# Fitting a minibinder to glutathione S-transferase U20

A phenylalanine set among polar neighbours on a loop is the most distinctive residue of this site on glutathione S-transferase U20 from Arabidopsis thaliana. Facing the site is a helical minibinder of 70 residues.

Target sequence: MANLPILLDYWPSMFGMRARVALREKGVEFEYREEDFSNKSPLLLQSNPIHKKIPVLVHNGKPVCESLNVVQYVDEAWPEKNPFFPSDPYGRAQARFWADFVDKKFTDAQFKVWGKKGEEQEAGKKEFIEAVKILESELGDKPYFGGDSFGYVDISLITFSSWFQAYEKFGNFSIESESPKLIAWAKRCMEKESVSKSLPDSEKIVAYAAEYRKNNL

Starting binder: SALEQLRENRAAVERELADPNLSPRLREYGQGALEFYADVEANGMSADDREYMFLIFLGFQLAVEAERRQ

Folding the sequences together gives this model.
């Protein structure tokens, strides 16, 4: 308990999942705290430097916010095994570029796929399919985006796979038909304990997304 | 757009906060959501913020619904 990092998180968050995967990839023991938004913890209310949002990693009493910033912090704080970045400057730049591509292309597109209807949803599906094909092209024949090793780009993207079933169900399409190598990659990542223990069951995500749709569509 | 969604969510929270029967806990939750919306509107939304926007909103909707069933 003392000196363990504390992760303030919420179970269906794809961005919270990034922090879970990163910590588990390093073999770091941590205290997981599931936030209740109707009764936010005192630690979240007092330590979040912006607006009490998740994920927050509290390490040595100091909060780290923003999921990819947390992932980078974890890589630097526990550098001894499973580095998330290649050592060369170009490789590091490429990793940051593709993680940024995921954040900028996937976030709005995936929401439109499951959280909207009609023309907005169809536009989101086109954007989503375009993005997965670009990522599949970048993956190429590599087992991971990090090459032979699961790395920073893999962490940034794999957490969205927990929602793939929801995207397919509510968007009425097949990701595998559009991007079979990406699906193979996702299955490969799920063989890692760090991933499988960090991502919730897809059926729970589908139910969560269905509840959103019931209340908002 | 994400900004349009934010404004719709904010308006819905404001409507719920106008209910005098809303519990103090849900009132605090709603106020926290409004603070978040104001911050990201003023300062921009990261990918984390865009997801958090729907997470806190759905959580609020479900909590309000559950309280009203009691």
């Amino acid at each position: 308990m003392a000196n363990l990092p504390i992760l303030l998180d919420y179970w269906p968050s794809m961005f919270g999942m990034r922090a879970r995967v990163a910590l588990r990839e390093k073999g770091v023991e941590f205290e997981y705290r599931e936030e209740d938004f109707s009764n936010k913890s005192p630690l979240l209310l007092q330590s979040n430097p912006i607006h009490k949002k998740i994920p927050v990693l509290v390490h040595n009493g100091k909060p780290v916010c923003e999921s990819l910033n947390v992932v980078q912090y974890v890589d630097e704080a526990w550098p001894e095994k499973n580095p998330f970045f290649p050592s060369d400057p170009y490789g590091r730049a490429q990793a940051r570029f593709w993680a940024d591509f995921v954040d900028k292309k996937f976030t709005d597109a995936q929401f439109k796929v499951w959280g909207k209807k009609g023309e907005e949803q169809e536009a989101g599906k086109k954007e989503f399919i375009e993005a997965v094909k670009i990522l599949e092209s970048e993956l190429g024949d590599k087992p991971y985006f990090g090459g032979d090793s699961f790395g920073y780009v893999d962490i940034s993207l794999i957490t969205f796979s927990s929602w793939f079933q929801a995207y397919e169900k509510f968007g009425n399409f097949s990701i595998e038909s559009e991007s079979p190598k990406l699906i193979a990659w996702a299955k490969r990542c799920m063989e890692k304990e760090s991933v499988s223990k960090s991502l919730p069951d897809s059926e729970k995500i589908v139910a969560y997304a269905a509840e959103y749709r019931k209340n908002n569509l | 757009s994400a900004l349009e969604q934010l404004r719709e969510n904010r308006a819905a929270v404001e409507r719920e906060l106008a209910d005098p029967n809303l519990s103090p806990r849900l009132r605090e939750y709603g106020q926290g959501a409004l603070e978040f919306y104001a911050d990201v509107e003023a300062n921009g939304m990261s990918a984390d913020d865009r997801e958090y926007m729907f997470l806190i909103f759905l959580g609020f909707q479900l909590a309000v619904e559950a309280e009203r069933r009691q």

All structures and outcomes here are computed predictions, untested by experiment. Each step is compared with the parent sequence, the best design up to that point.

## Step 1: Y29A

Q: What does Y29A, in binder helix 2, do?

A: Predicted binding is essentially unchanged, and the parent sequence stays. Alanine still touches target Ser38 but cannot reach Phe37, so the tyrosine ring seems dispensable in this background.

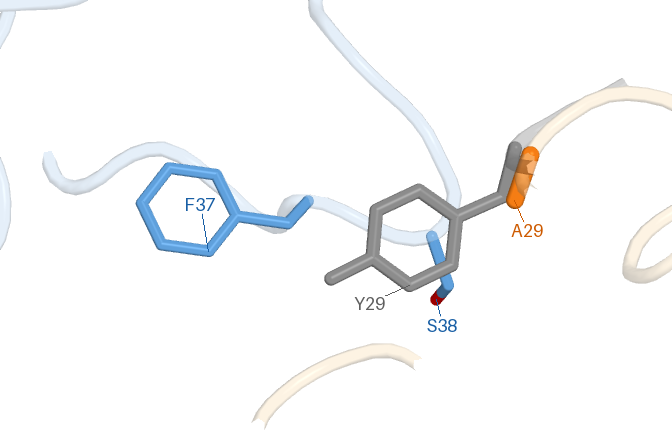
Y29A beside target Phe37 and Ser38, with the old side chain gray, the new one orange and target residues blue. Each close-up shows one of several predicted models, with close polar atoms joined by dashes; the description keeps to bonds found in a majority of the models.

## Step 2: L26N/F36H

Q: How does helix 2 take the polar pair L26N/F36H?

A: The pair is predicted to diminish binding and is dropped. Asn26 loses leucine's faint contact with target Ser38, while position 36 shifts from target His51 to Lys53. Losing the phenyl ring against His51 may matter, but neither substitution is tested alone.

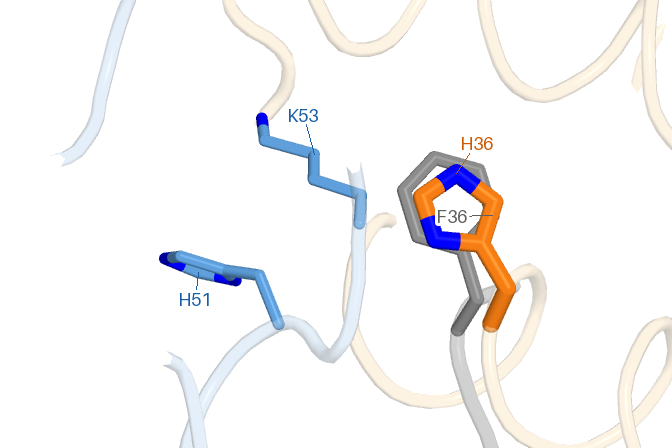
F36H with target His51 and Lys53.

## Step 3: Y29D/L58F

Q: What follows from Y29D/L58F, in helices 2 and 3?

A: This better predicted binder becomes the parent sequence. Asp29 gives up target Phe37. Phe58 keeps leucine's contacts with target Tyr208 and Tyr212 and adds Glu211, while binder Phe54 now meets both tyrosines too. A fuller aromatic cluster plausibly explains the gain, though the substitutions come together.

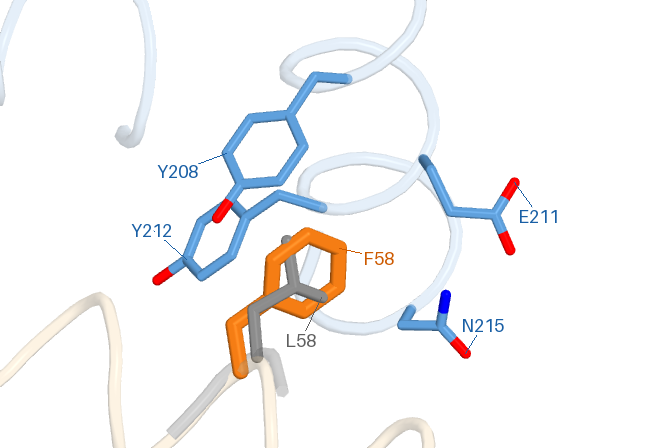
L58F with target Tyr208, Glu211, Tyr212 and Asn215.

## Step 4: R25K/L62R

Q: How does R25K/L62R, in the same two helices, fare?

A: It is predicted to stabilize the complex, and both substitutions carry forward. Arg25 and Leu62 only grazed the target. Now Lys25 hydrogen-bonds to the backbone of target Ser38, and Arg62 forms a salt bridge with target Glu211. Either polar pairing could contribute.

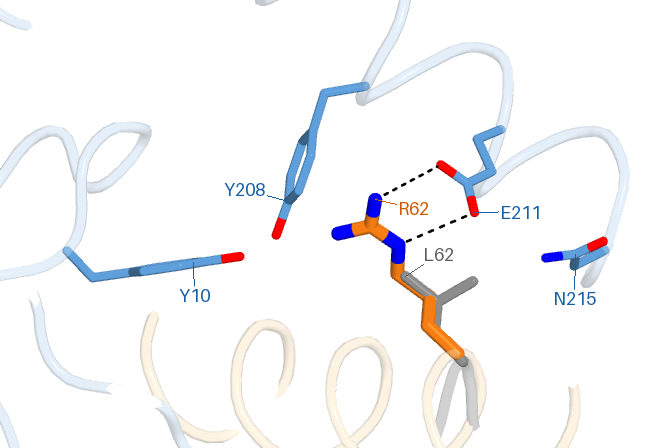
L62R with target Tyr10, Tyr208, Glu211 and Asn215.

## Step 5: D48E

Q: What happens when D48E lengthens an acid in helix 3?

A: Predicted binding holds level, so Asp48 stays. Glutamate likewise lies against target Phe15, hydrogen-bonds to Ser67 and sits near the negative Glu66. The site apparently accepts a carboxylate at either length.

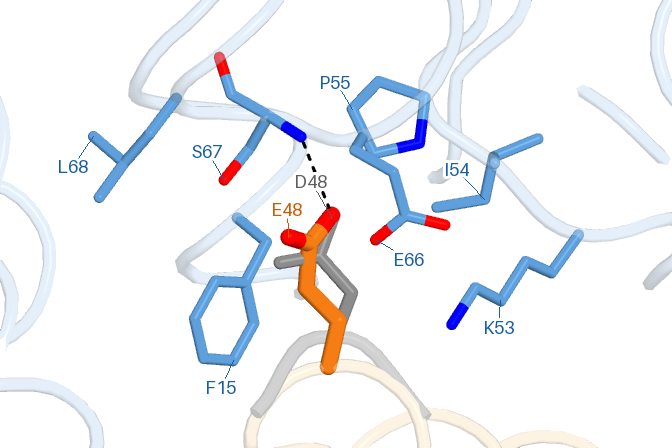
D48E with target residues including Phe15, Glu66 and Ser67.

## Step 6: D29Y/R62L

Q: What comes of restoring two starting residues with D29Y/R62L?

A: The complex is predicted to be about as stable, and the parent sequence stands. Tyr29 regains target Phe37, while Leu62 forfeits the salt bridge to Glu211. A gain and a loss may be cancelling.

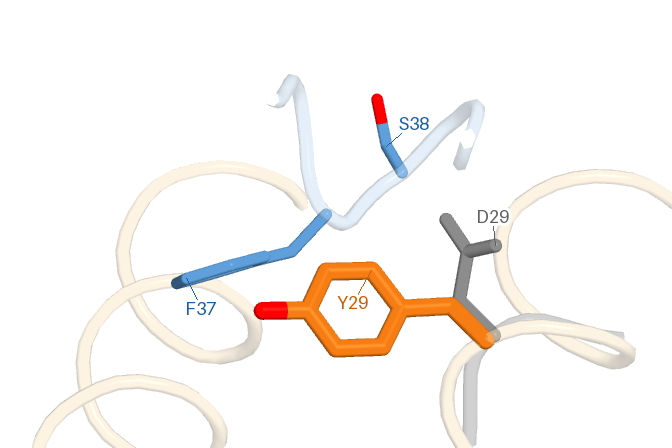
D29Y with target Phe37 and Ser38.

## Step 7: A47K/E65V

Q: What does A47K/E65V do at opposite ends of helix 3?

A: It makes little difference to predicted binding and is not kept. Lys47 trades alanine's contact with target Phe15 for a salt bridge to Asp100. Val65 cannot make glutamate's hydrogen bond to target Asn215. These effects may offset each other or simply be small.

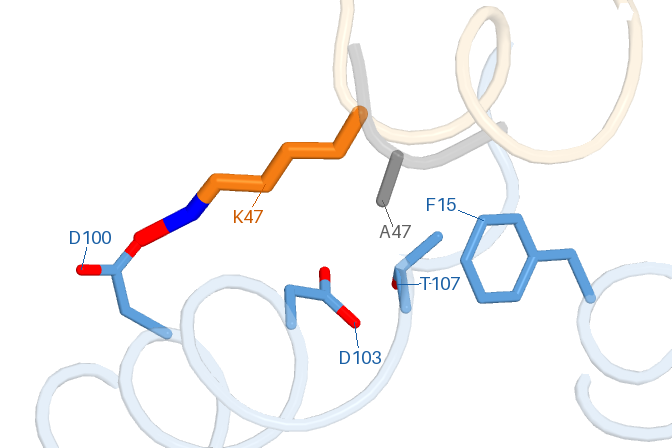
A47K with target Phe15, Asp100, Asp103 and Thr107.

## Step 8: K25L

Q: How does K25L, which removes a charge from helix 2, compare?

A: It is a slightly poorer predicted binder, so Lys25 remains. Leucine rests against target Ser38 and Asn39, and the hydrogen bond to the Ser38 backbone passes to binder Asp29. A hydrophobic side chain may suit this polar patch less well.

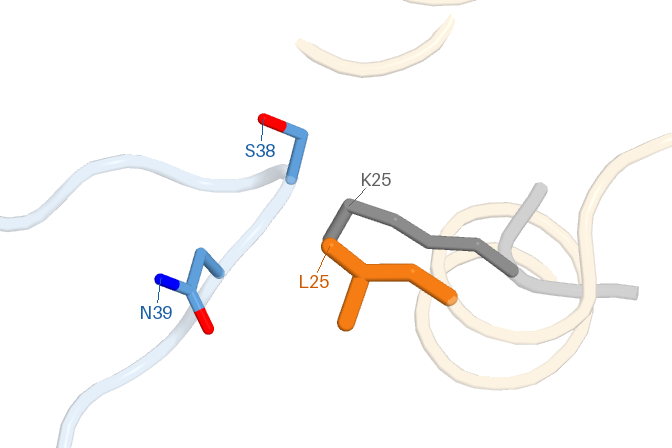
K25L with target Ser38 and Asn39.

## Step 9: E65R

Q: What does the charge reversal E65R do late in helix 3?

A: Predicted binding hardly moves, and Glu65 is retained. Arginine leans on target Asn215 where glutamate made a hydrogen bond. This neutral partner seems indifferent to the charge.

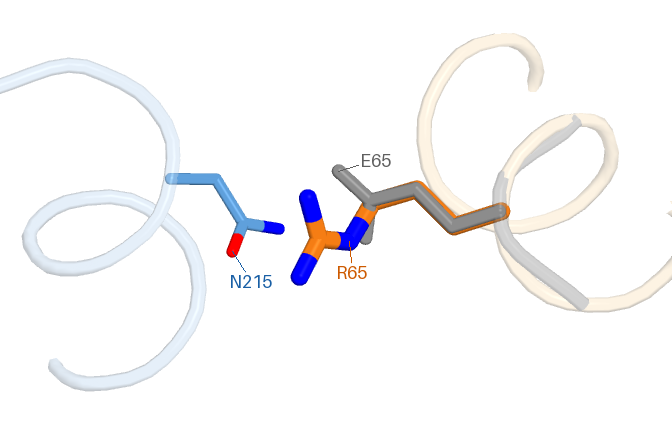
E65R with target Asn215.

## Step 10: D29Q/D48T

Q: What if D29Q/D48T replaces two acids with neutral residues?

A: The pair is predicted to destabilize the complex and is discarded. Gln29 reaches target Phe37. Thr48 hydrogen-bonds to target Lys53 but loses the bonds to Ser67's side chain and backbone. Since both aspartate and glutamate hold Ser67, the missing carboxylate at 48 is the likelier cause, though it is not isolated.

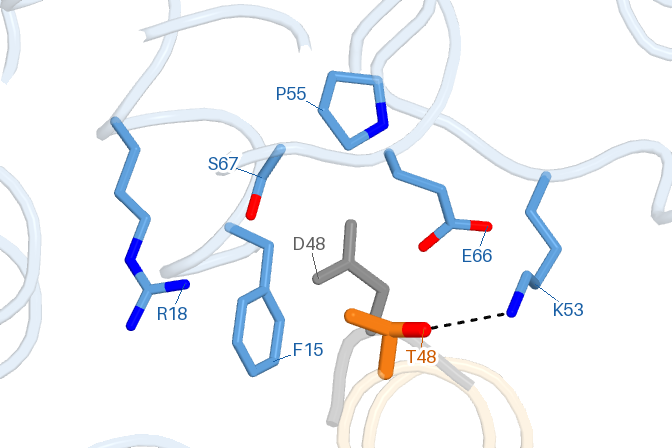
D48T with target residues including Phe15, Lys53, Glu66 and Ser67.

## Step 11: F58I/R62Y

Q: How does helix 3 respond to F58I/R62Y?

A: The result is a far poorer predicted binder and is set aside. Ile58 still meets target Tyr208 and Tyr212 but leaves Glu211, and binder Phe54 loses Tyr208. Tyr62 hydrogen-bonds to the Tyr212 backbone but has no charge to pair with Glu211. Thinner aromatic packing and the lost salt bridge may both count.

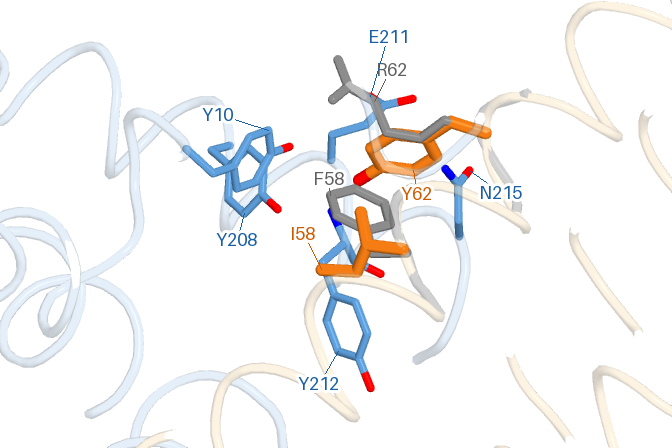
F58I/R62Y with target Tyr10, Tyr208, Glu211, Tyr212 and Asn215.

## Step 12: D29Y

Q: What does D29Y do alone?

A: It is predicted to boost binding and joins the parent sequence. The ring covers target Phe37 as well as Ser38, apparently outweighing the loss of binder Lys25's hydrogen bond. Because alanine matched tyrosine in step 1, removing aspartate may matter as much as adding the ring. This design differs from step 6 only at position 62, which supports arginine over leucine there.

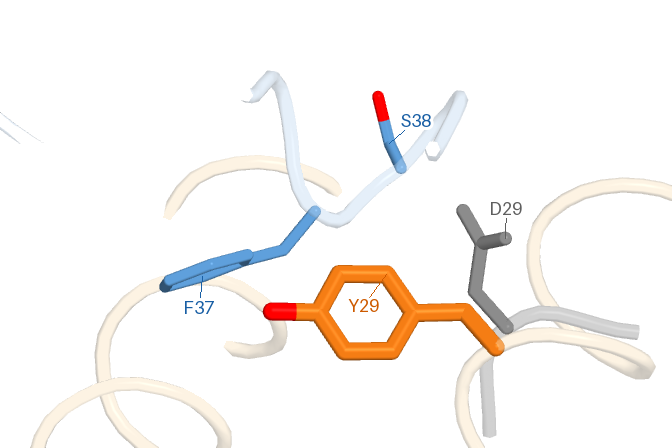
D29Y beside target Phe37 and Ser38.

## Step 13: K25L/Y29M

Q: What is the effect of K25L/Y29M in helix 2?

A: It probably diminishes predicted binding and is not adopted. Met29 keeps tyrosine's partners, target Phe37 and Ser38, and Leu25 settles against Ser38, which lysine only brushed. These local contacts do not explain the result, although binder Asp39 and Tyr52 lose hydrogen bonds elsewhere.

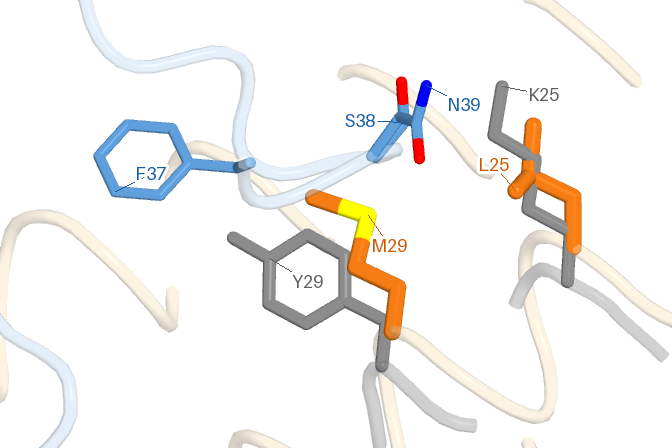
K25L/Y29M with target Phe37, Ser38 and Asn39.

## Step 14: E65R

Q: How does E65R fare with Tyr29 in place?

A: Predicted stability is much the same, so the parent sequence stays. Arginine makes fuller contact with target Asn215 than glutamate does here, but finds no charged partner.

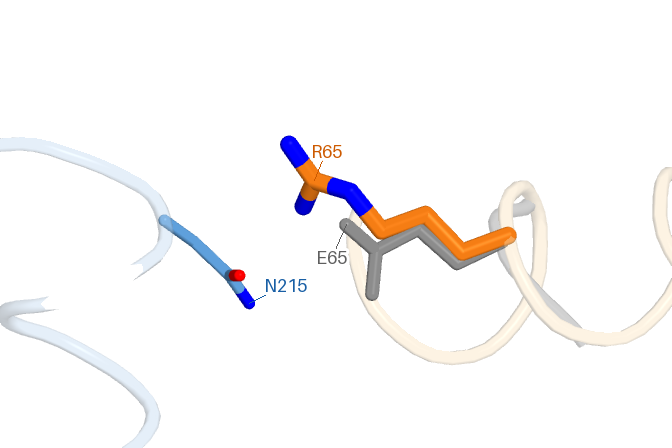
E65R beside target Asn215.

## What this target wants from a binder

The best design comes from step 12. It carries R25K/L58F/L62R and is a far better predicted binder than the start, with a confidently modelled interface.

Final binder: SALEQLRENRAAVERELADPNLSPKLREYGQGALEFYADVEANGMSADDREYMFLIFFGFQRAVEAERRQ

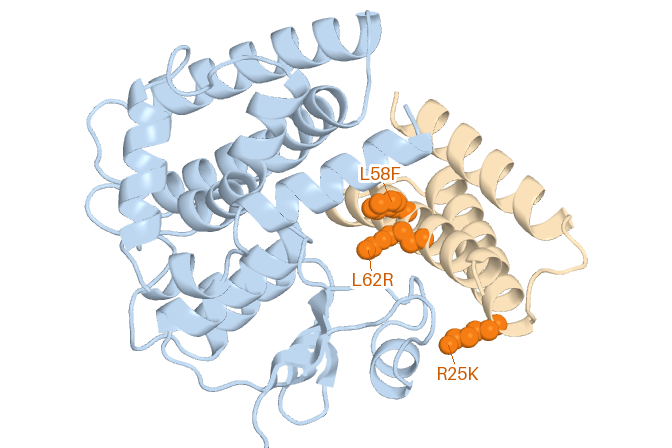
The final complex, with the target pale blue, the binder pale orange and side chains that differ from the start as orange spheres.

Binder helix 3 carries most of the interface. The predictions favor phenylalanine at 58 against target Tyr208 and Tyr212, arginine at 62 opposite Glu211, and a carboxylate at 48 for Ser67. Binder Phe54 and Leu55 lie among target aromatics, while Asp49, Arg50, Glu51 and Tyr52 supply salt bridges and hydrogen bonds, though no step tests these six positions.

On helix 2, the predictions favor tyrosine over aspartate at 29, beside target Phe37, and mildly prefer lysine to leucine at 25. Position 65, in helix 3, tolerates either charge. The combinations to avoid are L26N/F36H, D29Q/D48T, probably K25L/Y29M and, above all, F58I/R62Y, which removes the ring at 58 and the positive charge at 62 together.